The target is Peptidase M4 from Sphingomonas, possibly a single domain of it: MKPHILLPLLALSGALLPTAASAAPKPKLTMAQARAIALKRAPGAIKDAEYEHEGRGWRFSFDILQGKRIHEIGVDAMTGAIVEDKYEALDSKD

The starting antibody Fv, numbered sequentially along each chain, is: VH: QVQLVQSGAEVKKPGASVKVSCKASGYTFNRKAMHWVRQAPGQGLEYMGWIAPSSGGTNYAQKFQGRVTMTRDTSISTVYMEVRRLRSDDTAVYYCATSRGLNIVWGQGTLVTVSS VL: DIVMTQSPSSLSASVGDRVTITCRASQNVSNLLHWYQHEPGKAPKLLIYAASSLAGGVTSRFSGSGSGTDFTLTISTLQPEDFATYYCLQKYSYLLTFGGGTKVDIK

A model of the two together, with the target as the first chain:
């Protein structure tokens, strides 16, 4: 009956705006809290840490040496959830 | 293989702006922060800040807050670093860098010369 | 910002000397302190990561120690190729900071 809501949304299809740069949010967890969570998950020697963003949000990423492998643990900076848990070789060329 | 390729050298006058690009290849662009570091002649390394390519989120060292803007274009795997209101003491080689595991990958550096 | 105070700012030493460079953080940075060697015209080279771990391909003449706020880089037997400037870097904060650097000149 009323198909004339043919969408001013066409006029908004150019709404693919570039993502503007903005200040990174302050983490809710401290480095000490995130570090403890990571070590509980993956006991070992922490060799590096970064505060970063990936598709799942802002996180602390820890590289933890376990034997001859690096165990990478990502801890969500706002919730403390483990959001990454993977291994890589010490001498990766990537 | 991970590579960071920066734009070429630039000569600028005081009061101008410069925008340096850093194009990433050989890894997933939006996984790790891109860091910017500079070295003026005869001076130490000076950390400027970082951008998270996935979100565009930035953090700037206090000295550069208000003068530096970092942006990115994810469609071409490129980050940009802009310094405004250039002074002669902004003459430096500017580097982008990102981590890969325990390794750091550095761009080749971009000389920006600020002279009248 | 975490301030990293590095000393000395410069030094001269002979080949064969033991050289010690220090770095002090304005707050606890745990073991997240890295040491870099920088030669003019080149990108910085990682020497020591996580305070004391030797980076791949780096000669064992370099060693690092410390945790918390006080850190030391040691060159056990200075060689002519060790002419460079050395920097500490903390990665504990989400905003990284370098020390002021130590220029090592070989007599």
């Amino acid at each position: 009956m009323k198909p004339h809501i043919l969408l001013p949304l066409l006029a908004l299809s150019g709404a693919l705006l570039p993502t503007a740069a903005s200040a990174a949010p302050k983490p809710k967890l401290t480095m000490a809290q995130a570090r403890a969570i990571a070590l509980k998950r993956a006991p070992g020697a922490i060799k590096d840490a970064e505060y970063e963003h990936e598709g799942r949000g802002w996180r602390f990423s820890f590289d933890i040496l376990q034997g001859k492998r690096i165990h990478e643990i990502g801890v969500d900076a706002m919730t403390g959830a483990i959001v990454e848990d993977k291994y890589e070789a010490l001498d990766s060329k990537d | 293989q991970v590579q960071l390729v920066q734009s070429g050298a630039e000569v600028k006058k005081p009061g101008a702006s410069v925008k340096v690009s850093c194009k990433a290849s050989g890894y997933t662009f939006n996984r790790k922060a891109m860091h910017w570091v500079r070295q003026a002649p005869g001076q130490g390394l000076e950390y400027m800040g970082w951008i998270a390519p996935s979100s565009g989120g930035t953090n700037y060292a206090q000295k550069f807050q208000g003068r530096v803007t970092m942006t990115r274009d994810t469609s071409i795997s490129t980050v940009y670093m802009e310094v405004r209101r250039l002074r002669s003491d902004d003459t430096a080689v500017y580097y982008c860098a990102t981590s890969r595991g325990l390794n750091i990958v550095w761009g080749q550096g971009t000389l920006v010369t600020v002279s009248s | 910002d975490i301030v990293m105070t590095q000393s000395p700012s410069s030094l001269s030493a002979s080949v064969g000397d033991r050289v010690t460079i220090t770095c002090r953080a304005s707050q606890n940075v745990s073991n997240l302190l890295h040491w870099y060697q920088h030669e003019p015209g080149k990108a910085p080279k990682l020497l020591i990561y996580a305070a004391s771990s030797l980076a791949g391909g780096v000669t064992s003449r370099f060693s690092g120690s410390g945790s918390g706020t006080d850190f030391t880089l040691t060159i056990s037997t200075l060689q002519p190729e060790d002419f460079a400037t050395y920097y500490c870097l903390q990665k504990y904060s989400y905003l990284l900071t370098f020390g002021g650097g130590t220029k090592v000149d070989i007599k």

All structures here are predicted, and every verdict on binding comes from computation on their interfaces rather than from measurement.

The first variant carries VL Y94T in CDR-L3, and the modelled interface improves. The tyrosine lies against target P27 and Y51, whereas threonine keeps only Y51. Elsewhere, VH L102 gains packing on target D48, while hydrogen bonds to target S22 and R35 drop out. The contacts do not readily explain the gain, though the aromatic ring may be an awkward fit. This variant becomes the template.

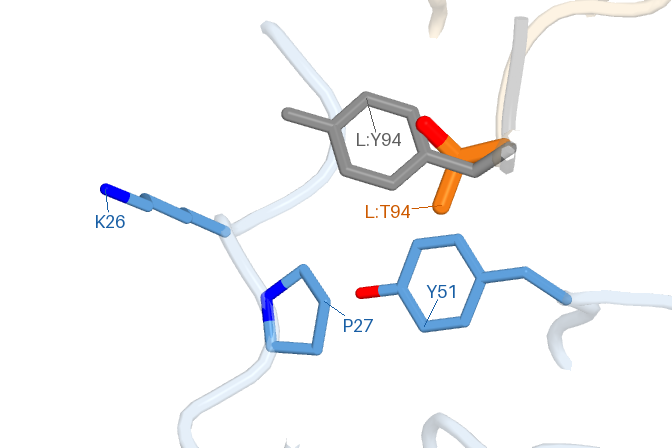
VL Y94T is shown near target K26, P27 and Y51, with the old side chain gray, the new one orange and target residues blue. These views use one predicted model apiece and draw its polar contacts as dashes; only those that persist from model to model count as bonds in the text.

VH L102I, in CDR-H3, ranks about level with the template. Leucine rests on target K47 and D48, while isoleucine only grazes target D48 and D63. Moving the side-chain branch loosens the packing at no evident cost in this setting, and leucine stays.

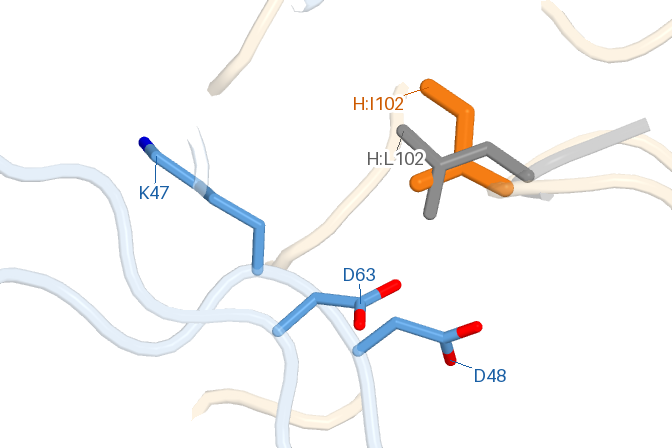
VH L102I is shown with target K47, D48 and D63.

With VL L32D in CDR-L1, the Fv is predicted to bind far worse. Leucine covers target D48 and A49, and the aspartate variant cannot be placed reliably on the target. A carboxylate here would probably sacrifice nonpolar packing and repel target D48, so the template keeps leucine.

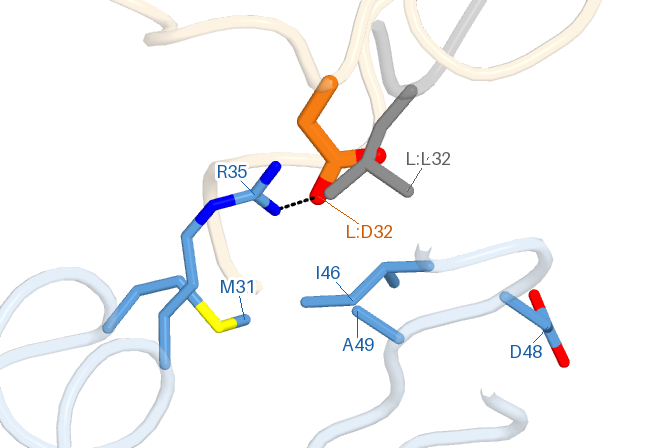
VL L32D appears among target M31, R35, I46, D48 and A49.

VL Y92R in CDR-L3 gives a large predicted loss. Tyrosine packs against target M31, which arginine hardly reaches, and a regained hydrogen bond from VH T58 to the target S22 backbone does not compensate. Methionine pairs well with aromatic rings, so a flexible, charged side chain is probably a poor substitute.

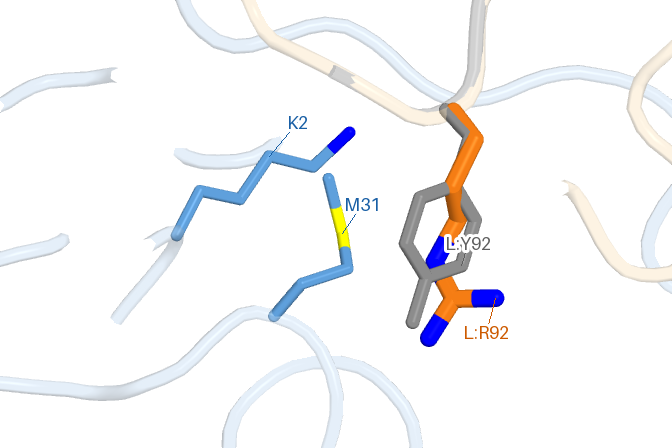
VL Y92R is shown with target K2 and M31, the old binder superimposed on the new pose.

The CDR-H3 mutation VH R100I leaves the ranking essentially unchanged. Arginine only brushes target K93, and isoleucine finds no stable partner. Some contacts are traded elsewhere, but this side chain seems to contribute little, and the mutation is not kept.

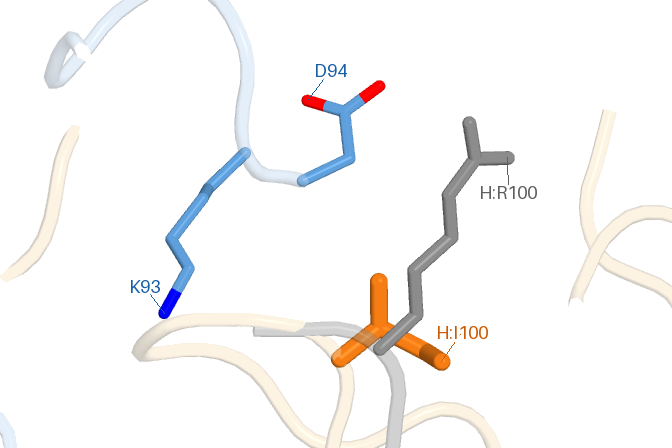
VH R100I is shown with target K93 and D94.

VL S30V in CDR-L1 scores on a par with the template. Valine packs against target R35, which serine merely skims. The added contact brings no clear predicted benefit, so serine remains.

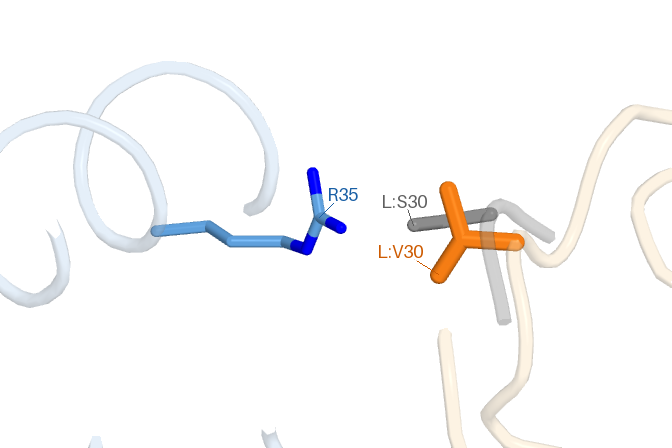
VL S30V is drawn beside target R35.

When VH G57R is introduced into CDR-H2, the modelled interface deteriorates sharply. Glycine sits lightly against target S22, A24 and W58, and with arginine no dependable pose emerges. The neighbouring VH T58 pairs its backbone with target S22 and A24, so a long side chain may disrupt that close approach. Glycine is retained.

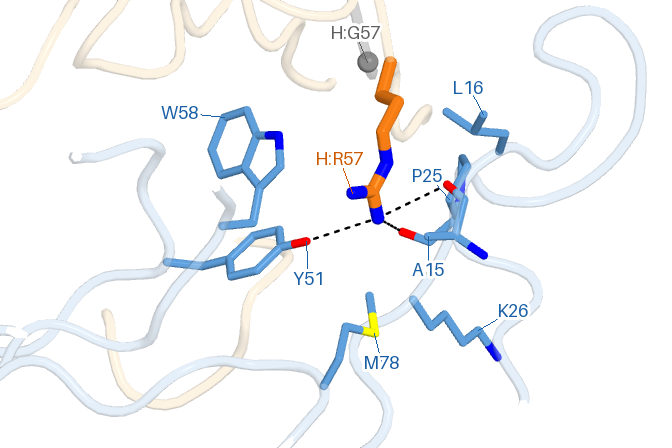
VH G57R is shown with target residues including P25, K26, Y51 and W58.

Back in CDR-L3, VL T94L is predicted to bind about as well as the template. Leucine keeps target Y51 and recovers the contact with target P27 that tyrosine made. Touching P27 therefore seems neither necessary nor harmful, which suggests that tyrosine's drawback lies in its size or shape. Threonine stays.

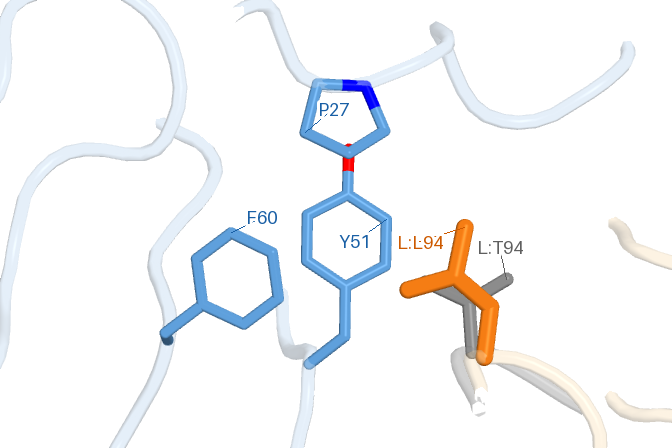
VL T94L appears with target P27, Y51 and F60.

The next variant combines VH N30T in CDR-H1, VH N103H in CDR-H3 and the reversion VL T94Y, and it ranks lower. Either residue at VH 30 only grazes target H53, and neither at VH 103 holds a target contact. The restored tyrosine packs on target K26, P27 and Y51. Its return is a plausible cause, given the first variant, but these mutations are not separated, and none is carried forward.

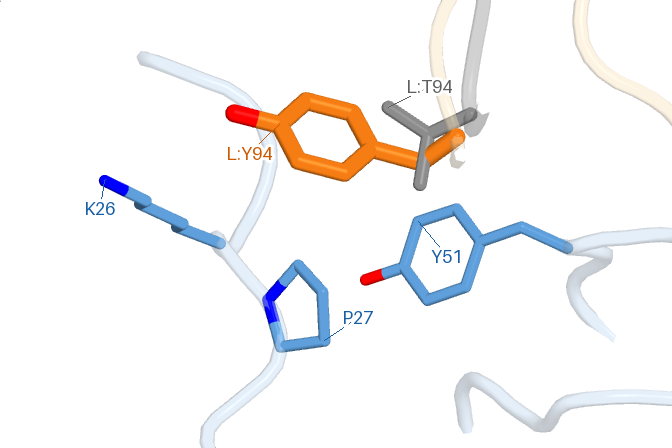
VL T94Y is shown with target K26, P27 and Y51.

Together, VH G101R and VH N103A in CDR-H3 and VL Y92W in CDR-L3 produce a predicted gain. Where glycine only brushed target D48 and K93, arginine packs against target E88 and forms a salt bridge with it. Tryptophan extends the contact on target M31 to A32 and R35 along the same helix. Alanine, like the asparagine before it, has no lasting target contact, and VH L102 loses its packing on target D48. Both the charge pair and the broader ring could help, but neither can be credited alone. All three mutations enter the template.

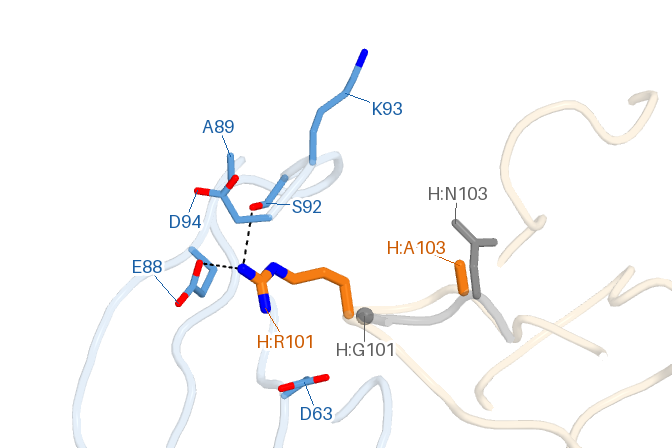
VH G101R and VH N103A are shown with target residues including D63, E88 and K93.

A variant with VH R31Y in CDR-H1, VH G57N in CDR-H2 and VL S30M in CDR-L1 scores far below this template. VH R31 forms salt bridges with target E52, E54, E72 and E84, despite lying near target R59 and K86, whereas tyrosine only skims E52 and E54. The asparagine packs on target W58, the methionine scarcely meets target R35, and the pose shifts. Removing a positive charge from an acidic patch is a likely cause, but replacing VH G57 may matter too. The set is dropped.

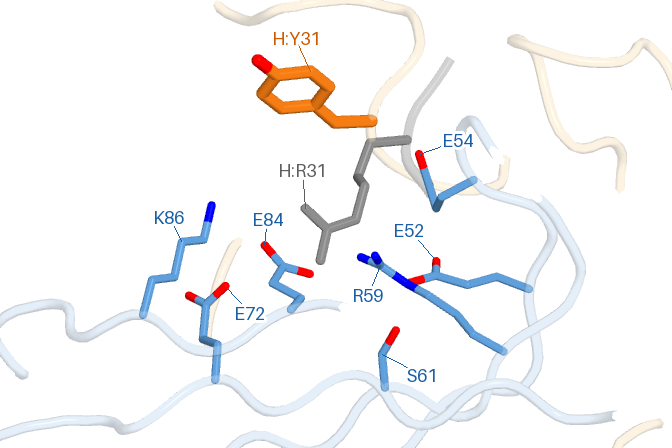
VH R31Y is drawn with target residues including E52, E54, E72 and E84.

VH S55T in CDR-H2 makes no appreciable difference to the ranking. Threonine keeps serine's packing on target H53 and adds W58. Meanwhile, VH R31 loses its salt bridges to target E72 and E84, and VH R101 picks up E72. These changes may offset one another, and the template stands.

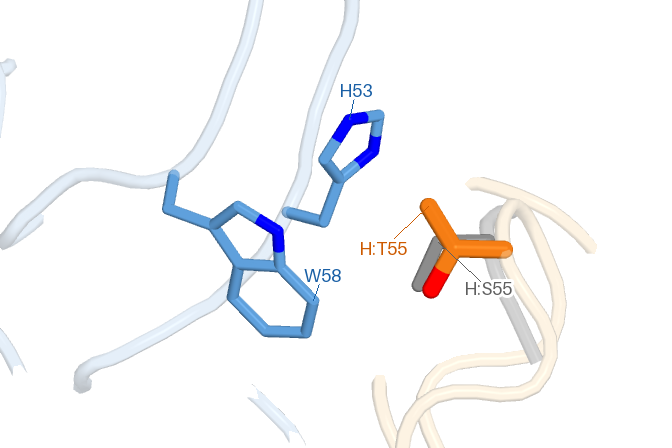
VH S55T is shown beside target H53 and W58.

With VH S99I in CDR-H3, the design is predicted to bind better. Serine hydrogen-bonds to target E50, yet isoleucine has no persistent target contact. VH L102 regains its packing on target D48, while VH R31 loses packing on target E54 and its bridges to E72 and E84. Direct contacts do not explain the gain, although isoleucine might favor a better loop conformation. This variant becomes the template.

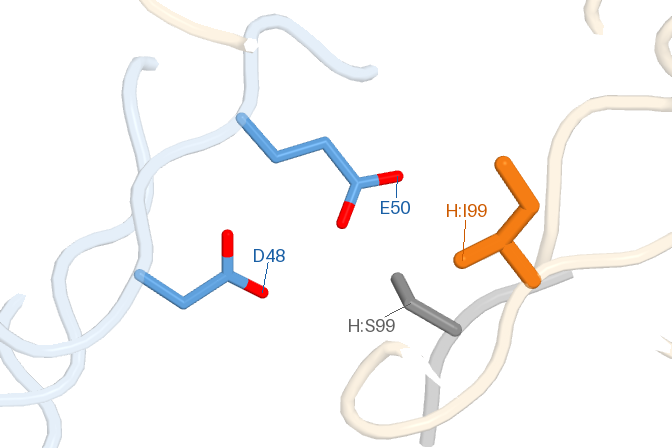
VH S99I appears with target D48 and E50.

Tried in this background, VH L102I ranks lower. Leucine packs on target D48, while isoleucine loses steady contact with the target, and VH R101 engages D48 instead. The same mutation was neutral earlier, so the altered CDR-H3 may be less tolerant of a β-branched residue here. Leucine is kept.

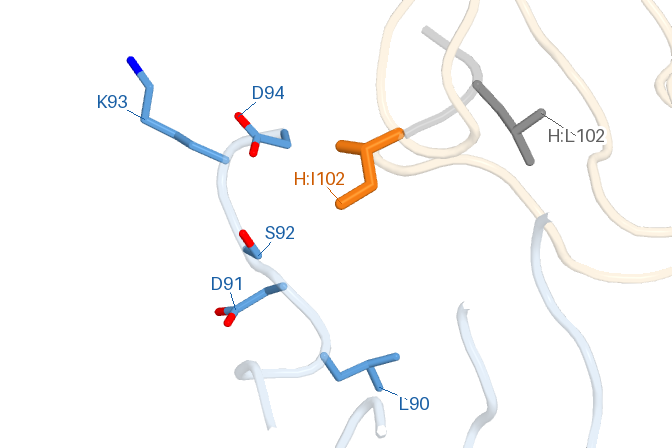
VH L102I is shown with target L90 through D94, the old binder overlaid on the new pose.

VH R100I, repeated on the current template, scores about the same. Arginine makes only glancing contact with target K93 and D94, and isoleucine makes none that lasts. The position again looks peripheral, and arginine stays.

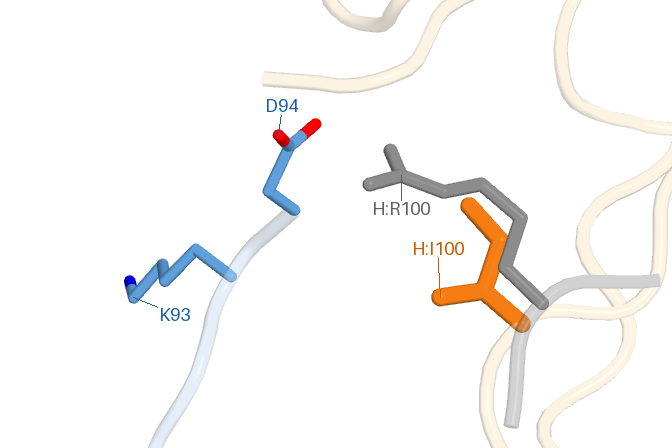
VH R100I is drawn near target K93 and D94.

VH S55A in CDR-H2 brings neither a predicted gain nor a loss. Serine packs on target H53, and alanine, like threonine, meets both H53 and W58. The hydroxyl therefore appears dispensable, but the mutation is not adopted.

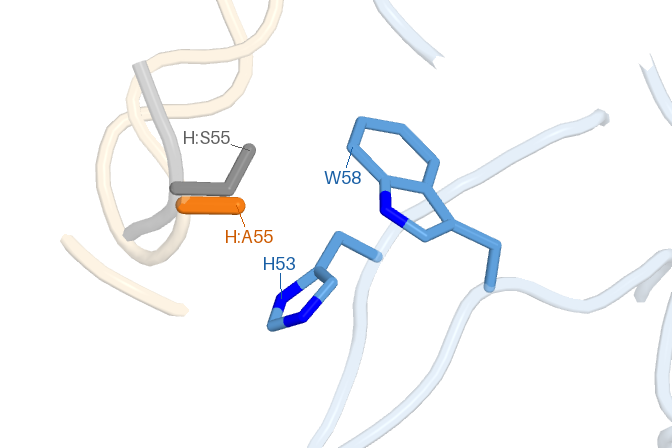
VH S55A is shown with target H53 and W58.

The best design carries VH S99I, G101R and N103A with VL Y92W and Y94T. It ranks far above the start and has a confidently predicted interface: VH: QVQLVQSGAEVKKPGASVKVSCKASGYTFNRKAMHWVRQAPGQGLEYMGWIAPSSGGTNYAQKFQGRVTMTRDTSISTVYMEVRRLRSDDTAVYYCATIRRLAIVWGQGTLVTVSS VL: DIVMTQSPSSLSASVGDRVTITCRASQNVSNLLHWYQHEPGKAPKLLIYAASSLAGGVTSRFSGSGSGTDFTLTISTLQPEDFATYYCLQKWSTLLTFGGGTKVDIK

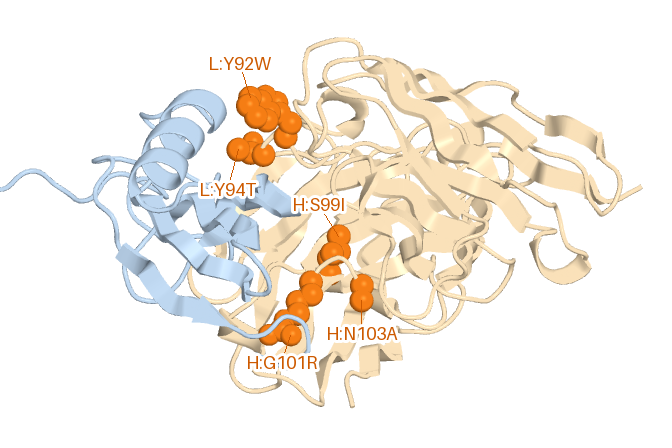
The whole final complex is shown with the target pale blue, the binder pale orange and side chains that differ from the start as orange spheres.

Against this target, the predictions favor positive side chains facing the acidic surface: VH R31 at target E54, VH K32 at target E50 and E52, VH R101 at target E88, and VL K91 at target D48. They also favor leucines at VL 32 and VH 102 around target D48, and an aromatic ring at VL 92 against the helix bearing target M31. Threonine or leucine suits VL 94, beside target Y51, better than tyrosine does, and isoleucine is preferred to serine at VH 99, perhaps indirectly.

In the model, CDR-H2 lays VH W50 on target A24, Y51 and W58 and pairs its backbone with target S22 and A24, while VL Y49, A50 and S53 hold target K47, though these binder residues were never varied. Small side chains serve equally well at VH 55, and VH 100 and VL 30 tolerate the single substitutions tried. The predictions argue against aspartate at VL 32, arginine at VL 92 or VH 57, and isoleucine at VH 102 in the final loop. More tentatively, they favor leaving both VH R31 and VH G57 as they are.